# Designing a minibinder for a CGNR zinc finger protein

A phenylalanine on one of the target's helices stands out at this site, an aromatic ring among many charged side chains. The target is a zinc finger CGNR domain-containing protein from Sporomusaceae, and the binder is a 65-residue minibinder.

Target sequence: MRELSLDFLNTRWYLTHTLNKEILADPILFKEFLEVRQLQVEIPLSFGTIESLLELRTFLAKVLEDYTRKNSISLEAIKRINHYLAISTCRRVVEQGEHGVRMTIQPLSMDWNWIIGEITASFVELIEYGDKNRIKICENPDCKWFFYDETKSRTKRWCDDKCASLMKVRKFRAQKKIIAKTAGAIE

Starting binder sequence: GRAALNRLEREMREATAAGATEEGLRQIYIRLRDANNFNDLEQQLFFAIYQTLLKQYREEQAAKQ

Folding the sequences together gives this model.
Amino acid sequence: MRELSLDFLNTRWYLTHTLNKEILADPILFKEFLEVRQLQVEIPLSFGTIESLLELRTFLAKVLEDYTRKNSISLEAIKRINHYLAISTCRRVVEQGEHGVRMTIQPLSMDWNWIIGEITASFVELIEYGDKNRIKICENPDCKWFFYDETKSRTKRWCDDKCASLMKVRKFRAQKKIIAKTAGAIE
Amino acid sequence: GRAALNRLEREMREATAAGATEEGLRQIYIRLRDANNFNDLEQQLFFAIYQTLLKQYREEQAAKQ
Repeated sequence: MRELSLDFLNTRWYLTHTLNKEILADPILFKEFLEVRQLQVEIPLSFGTIESLLELRTFLAKVLEDYTRKNSISLEAIKRINHYLAISTCRRVVEQGEHGVRMTIQPLSMDWNWIIGEITASFVELIEYGDKNRIKICENPDCKWFFYDETKSRTKRWCDDKCASLMKVRKFRAQKKIIAKTAGAIE
Repeated sequence: GRAALNRLEREMREATAAGATEEGLRQIYIRLRDANNFNDLEQQLFFAIYQTLLKQYREEQAAKQ
């Protein structure tokens, strides 16, 4: 759940920079993205749906950036989140299971509005249940990847070893001109 | 901003029917992009639609070979 929203946000950078493509507008790549995350949509991508997905990505990325800096989500952002959650109609469904009847909540249609709702719900779950001090943005200015810091110290500054190595090299070169100290300057 | 997207789609499809090259399609995209004052989100959407139309063009050209 938490992985869906962060992975969706990171489509703006990782897959686009690596492939020079907008994954949200590529039916093959985006279908694979969803299927790996147990989501299926058989309705083709329309230009309107692509617009809605890009709007969602831009909006949620901004909310997350503000959240990491300001420790809050504005009432305006909450109102807009509720809009995205409301566009898919869901219903209570009773099913006969192996252990008796069960009630579940299911979308009326497994369409793109439901996908938008699921991504938005995943984002809310991240904010509601995630440790705010672990929700981070890669400090490499050419990256800006959103990630959840799984380390015990919660001090990770870069999304992966490639970015960390690059930034350590840059820092080493700067330190050769001033003072060759590393203690207390790098986390 | 449907008007710019509709124009992009129409001009690229018309050019494809007239035998345009991939470079010709790219020049249509650039001209229409530069003729509009897009913010970042609008520019992302305009590129996304261009990408979709270009993929269709490439598939159509491959089918002719």

That phenylalanine is target F47. The binder lays its third helix against the target helix carrying F47, E51, L54, E55 and R57, and against a target loop carrying K21, E22 and D26. Its first helix also reaches target E51.

All structures and outcomes here are computed, with nothing measured in a lab. Each round compares a variant with the baseline, the best design up to that point.

## The middle of helix 3 and the polar contacts

Round 1. What does A48S do in the binder's third helix?

Prediction: The design is far less likely to bind, by the model. Binder A48 rests against target E22, while the serine variant has no reliable placement. Serine adds only a hydroxyl, which may be costly to shield from water without a hydrogen-bond partner.

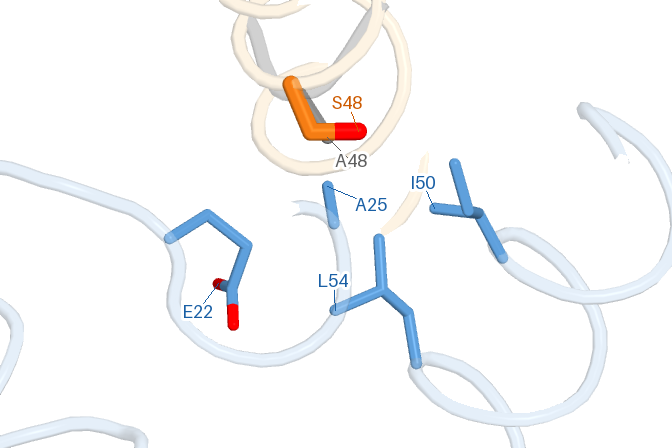
A48S is laid onto the baseline pose near target E22, A25, I50 and L54, with the old side chain gray, the new one orange and target residues blue. Throughout, dashed lines are the polar contacts of just the one model drawn; the text goes by what most predictions agree on, which may be fewer bonds.

Round 2. How does R2S, in the first helix, fare?

Prediction: It is expected to be a much weaker binder. Binder R2 forms a salt bridge with target E51. Serine has neither the charge nor the reach for that pairing, which may be why no convincing complex emerges.

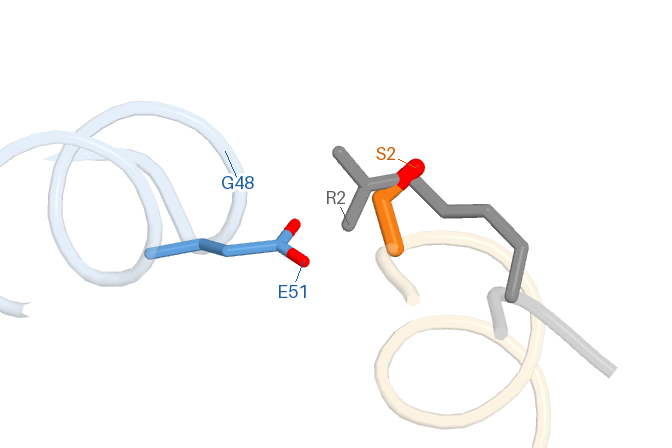
R2S is shown with target G48 and E51.

Round 3. What about R2Q?

Prediction: This change is predicted to weaken binding. Glutamine is longer than serine and costs less, but it cannot form the salt bridge to target E51 either, and the binder's position is uncertain. Together, these variants suggest that the positive charge matters.

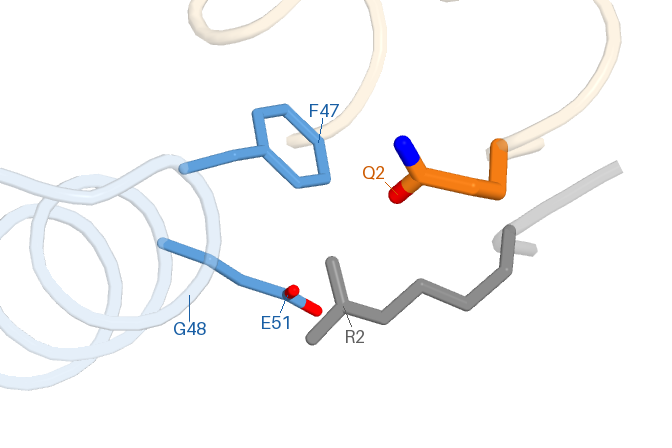
R2Q appears beside target F47, G48 and E51.

Round 4. What follows from Q44I, in helix 3?

Prediction: The modelled interface deteriorates sharply, so the starting design remains the baseline. Binder Q44 hydrogen-bonds to target R57. Isoleucine has no polar group to offer the arginine, a plausible reason why this variant finds no dependable pose.

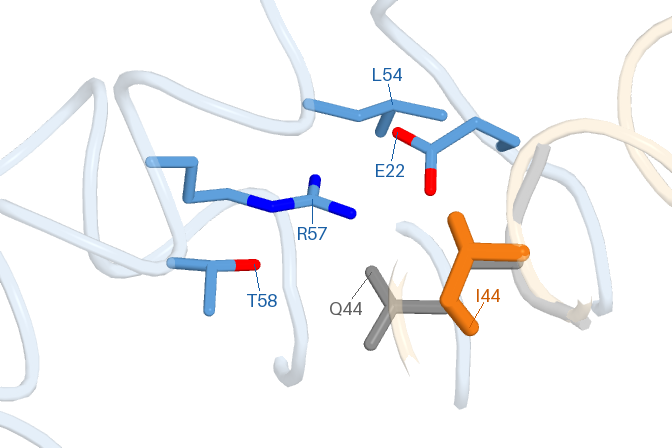
Q44I is overlaid on the baseline pose with target E22, L54, R57 and T58.

## Between the target's helix and loop

Round 5. How does I49L, further along helix 3, compare?

Prediction: It is expected to be a much stronger binder, and I49L joins the baseline. Both side chains lie against target F47. Elsewhere, binder D40 gains a salt bridge with target R12, while binder T52 loses its packing against target F47. Leucine branches further from the backbone and generally suits helices better than isoleucine, so it may let the whole helix settle more comfortably.

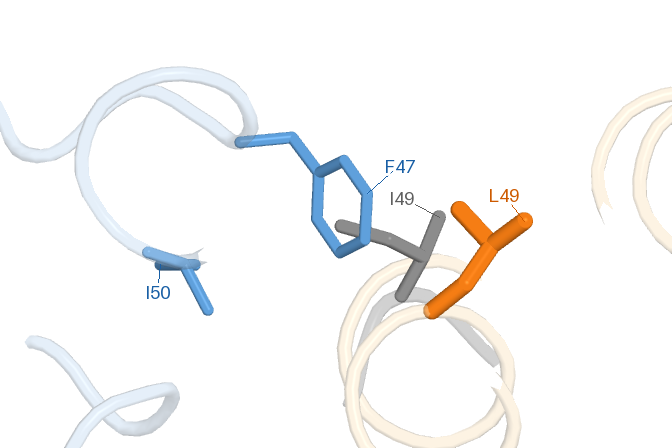
I49L is shown with target F47 and I50.

Round 6. What is the effect of A48K on this baseline?

Prediction: Binding is predicted to weaken greatly. In the baseline, binder A48 just grazes target E22, A25, F47, I50 and L54. Lysine might in principle pair with E22, but the variant cannot be placed with confidence. Its long, charged chain probably fits poorly in this mostly nonpolar space.

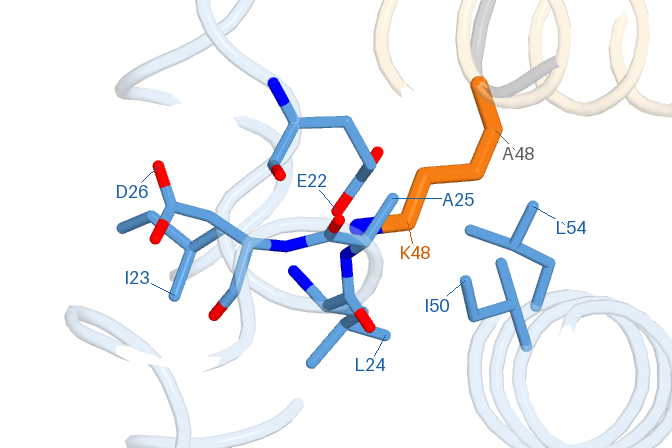
A48K is laid onto the baseline pose among target residues E22 to D26, I50 and L54.

Round 7. The binder has its own F47, in helix 3. What does F47T do there?

Prediction: By the model, binding becomes far less likely. The binder's ring nestles against target L15, K21 and E22, and with threonine no clear binding arrangement remains. The smaller side chain presumably cannot cover the leucine and the carbon stems of those charged residues.

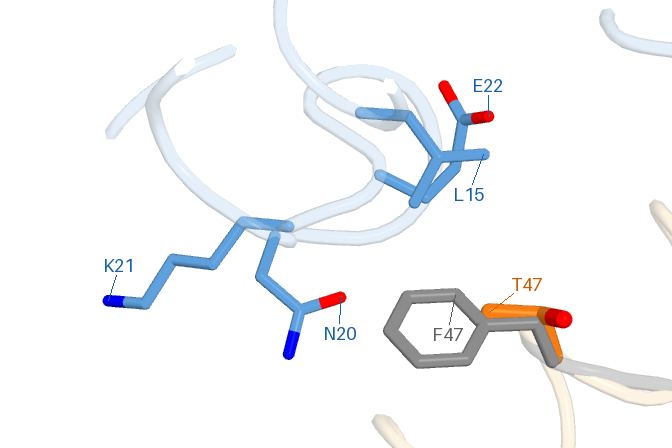
Binder F47T is overlaid on the baseline pose beside target L15, N20, K21 and E22.

Round 8. How does Q44F turn out?

Prediction: The modelled interface gets much worse. Phenylalanine cannot reproduce the hydrogen bond from binder Q44 to target R57, and the pose is unresolved. Since isoleucine also fares badly, hydrophobic bulk appears to be a poor substitute for the amide.

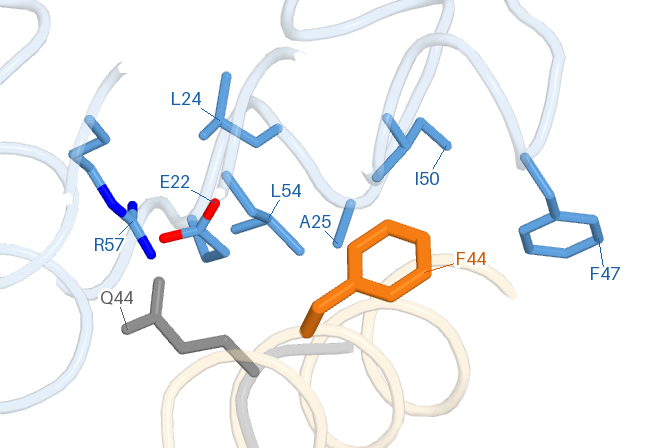
Q44F is drawn with target residues including E22, L54 and R57.

Round 9. What happens with L45K, next door in helix 3?

Prediction: The change is predicted to strengthen binding and is carried forward. Binder L45 sits against target E51 and L54. Lysine keeps that packing, extends it to target E55, and forms salt bridges with E51 and E55. Binder L5 also comes into contact with target F47. The lysine's carbon chain seems to stand in for leucine while its charged tip complements the acidic face of the target helix.

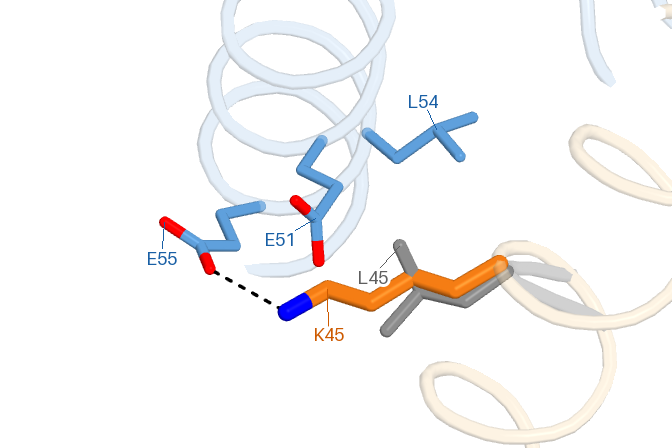
L45K is shown with target E51, L54 and E55.

## Along the length of helix 3

Round 10. What does Q51W do opposite the target loop?

Prediction: A weaker binder is expected. Binder Q51 touches target E22 and hydrogen-bonds to its backbone. Tryptophan instead leans on target K21 and A25, and binder K55 gains a salt bridge with target D26. These new contacts apparently do not make up for the lost hold on E22.

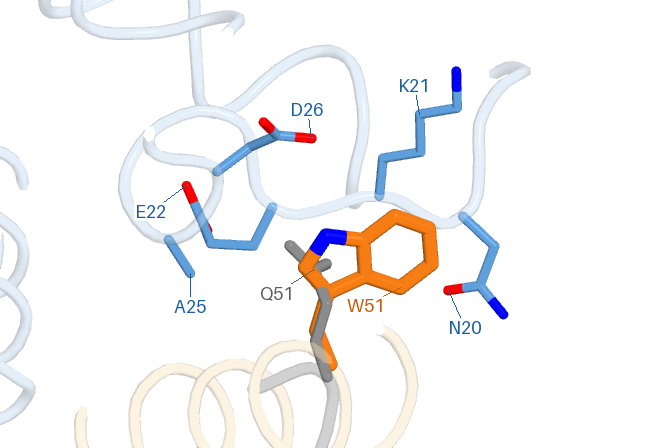
Q51W appears with target N20, K21, E22, A25 and D26.

Round 11. And Q51A?

Prediction: This variant is much less likely to bind, by the model. Alanine's side chain cannot hydrogen-bond to the backbone of target E22, and no trustworthy pose results. It may fare worse than tryptophan because it offers little packing in exchange.

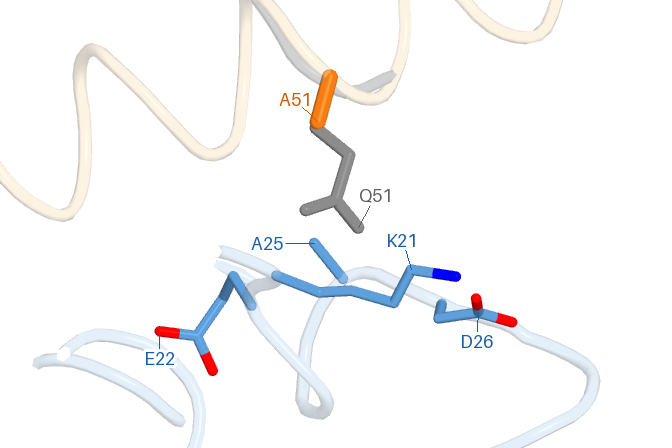
Q51A is laid onto the baseline pose near target K21, E22, A25 and D26.

Round 12. What comes of L41P, early in helix 3?

Prediction: The modelled interface deteriorates severely. Binder L41 presses against target L54 and E55, whereas the proline variant has no settled placement. Proline lacks leucine's reach and restricts the backbone, so lost packing, a changed helix or both could be responsible.

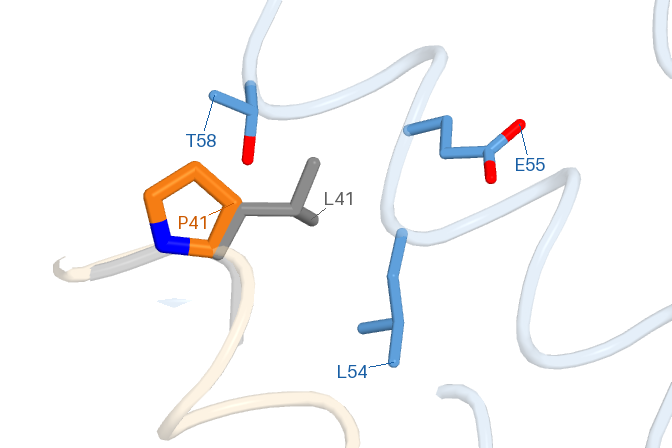
L41P is overlaid on the baseline pose with target L54, E55 and T58.

## Around target F47 and I50

Round 13. How does T52F, in helix 3, affect the design?

Prediction: The modelled interface improves, and T52F enters the baseline alongside I49L+L45K. Binder T52 only brushes target A25, F47 and I50, while phenylalanine packs against F47 and I50. The larger nonpolar side chain probably closes a gap over this hydrophobic patch.

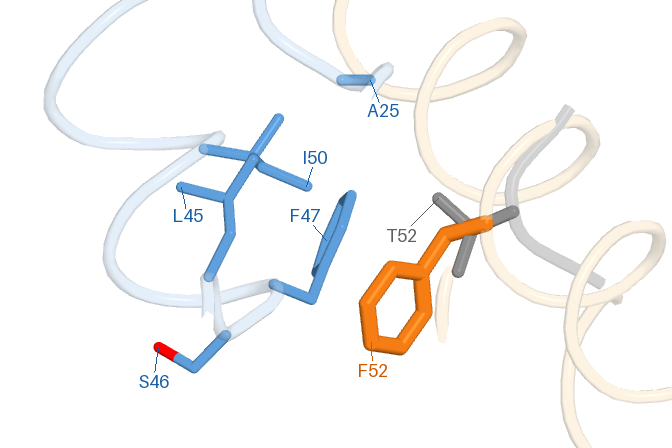
T52F is shown with target A25, L45, S46, F47 and I50.

Round 14. What about F52M at the same position?

Prediction: Expected binding is essentially unchanged, and the baseline keeps F52. Methionine still lies against target F47 but no longer against I50, and binder F47 loses its contact with target N20. This suggests that a sizeable nonpolar side chain at position 52 matters more than an aromatic ring.

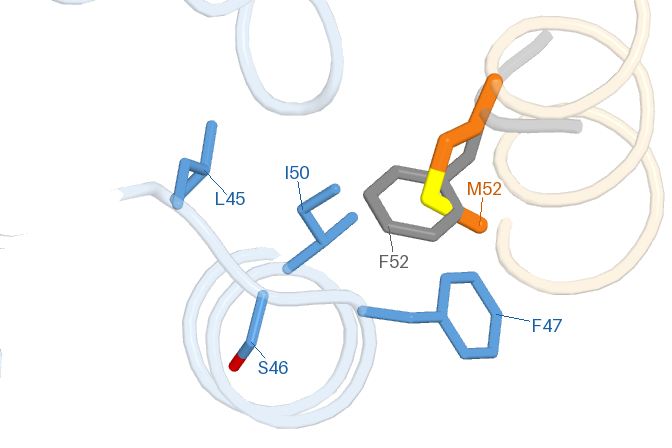
F52M appears beside target L45, S46, F47 and I50.

Round 15. How does L49V compare?

Prediction: It is predicted to weaken binding greatly. Valine, like leucine, meets target F47. Binder E9 and L53 now touch that ring too, and binder F52 reaches target P27. However, binder K45 loses its salt bridge to target E51, and binder F47 parts from target N20. Valine and isoleucine both branch next to the backbone and both trail leucine, hinting that this shape seats the helix less well.

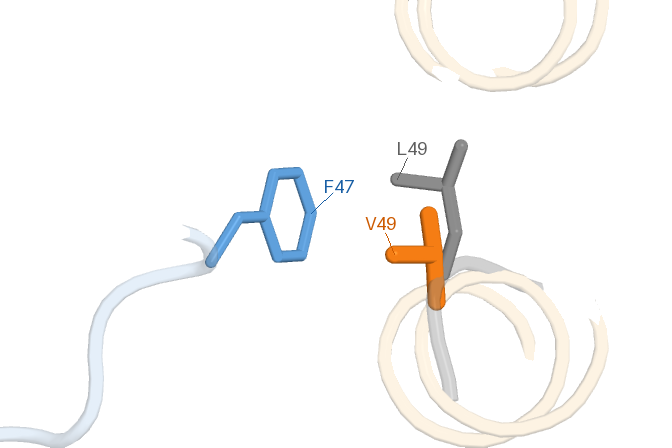
L49V is drawn with target F47.

Round 16. What does A48W do?

Prediction: The design becomes far less likely to bind, by the model. Where alanine makes only glancing contact, tryptophan packs against target E22, L24, A25, F47, I50 and L54 and hydrogen-bonds to the backbone of L24. Binder L41 and K55 also gain contact with target T58 and D26, respectively. Yet packing is lost between binder K45 and target E55, binder F47 and target K21, and binder L49 and target F47. The large ring may act as a wedge that unseats its neighbours.

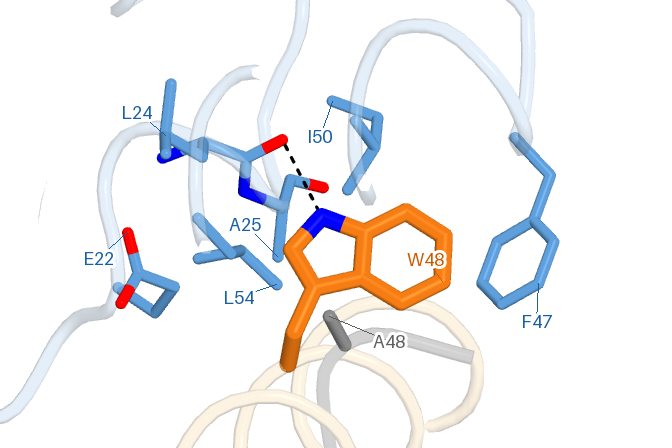
A48W is shown among target E22, L24, A25, F47, I50 and L54.

Round 17. How does A48F fare?

Prediction: A much weaker binder is expected. Phenylalanine replaces alanine's light touch with packing against target E22, L24, A25, I50 and L54. Meanwhile, binder K45 comes away from target L54, and binder F47 from target L15 and N20. Bulk here again seems to compromise the surrounding fit.

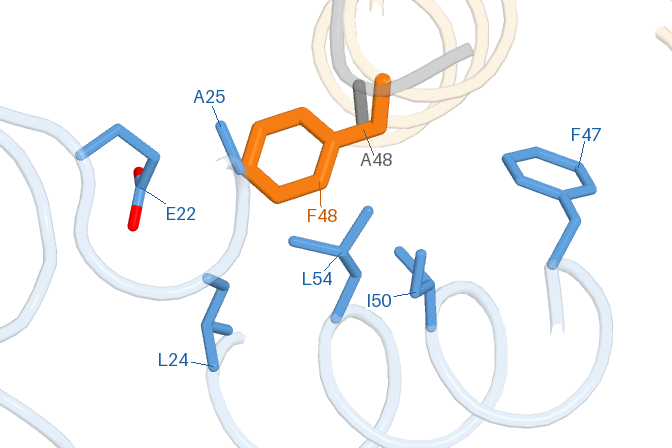
A48F appears with target E22, L24, A25, F47, I50 and L54.

Round 18. What is the result of A48E?

Prediction: The modelled interface deteriorates greatly, and the baseline keeps A48. Glutamate presses on target E22 and A25, which alanine only grazes, and the binder shifts. Binder D40 loses its salt bridge to target R12, binder L41 its contact with target E55, and binder Q44 its hydrogen bond to target R57. Added size and repulsion from target E22 may both contribute.

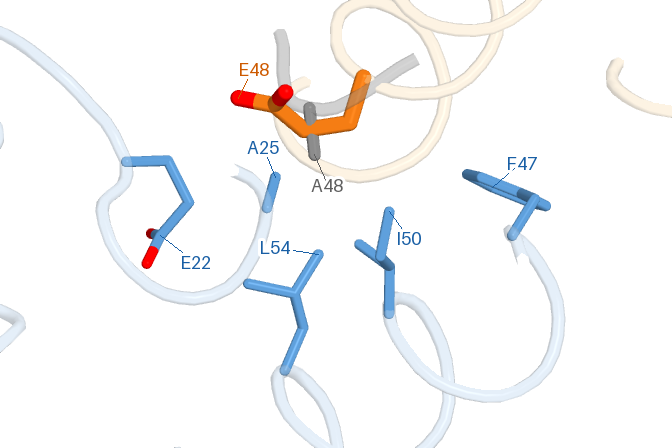
A48E is drawn with target E22, A25, F47, I50 and L54.

## The whole interface

The best design of the series carries L45K+I49L+T52F and is predicted to be a much stronger binder than the start.

Final binder sequence: GRAALNRLEREMREATAAGATEEGLRQIYIRLRDANNFNDLEQQKFFALYQFLLKQYREEQAAKQ

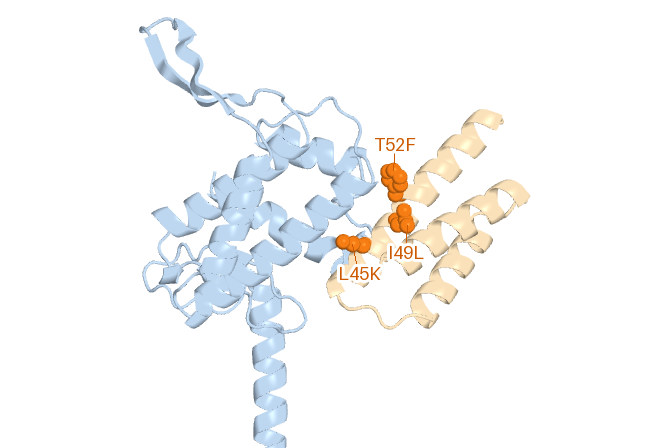
The final complex shows the target in pale blue and the binder in pale orange, with side chains that differ from the start as orange spheres.

What does this target want from a binder? The predictions favor a helix with fitted nonpolar contacts, bordered by matching charges and hydrogen bonds. Target F47 is best met by leucine at binder position 49 and a large nonpolar residue, phenylalanine or methionine, at 52. Binder L41 covers target L54 and E55, while binder F47 spreads over target L15 and the loop from N20 to E22.

The target's acidic helix face favors positive side chains: arginine at binder position 2 for E51, and lysine at 45 for E51 and E55. Glutamines at binder positions 44 and 51 supply hydrogen bonds to target R57 and the E22 backbone. Binder D40 pairs with target R12 and binder K55 rests on target P27, though neither position is tested directly.

The predictions argue against removing the tested polar contacts, shrinking binder F47, or placing proline at 41 or isoleucine or valine at 49. At binder position 48 they favor the small, nonpolar alanine over every replacement tried, even those that touch more of the target.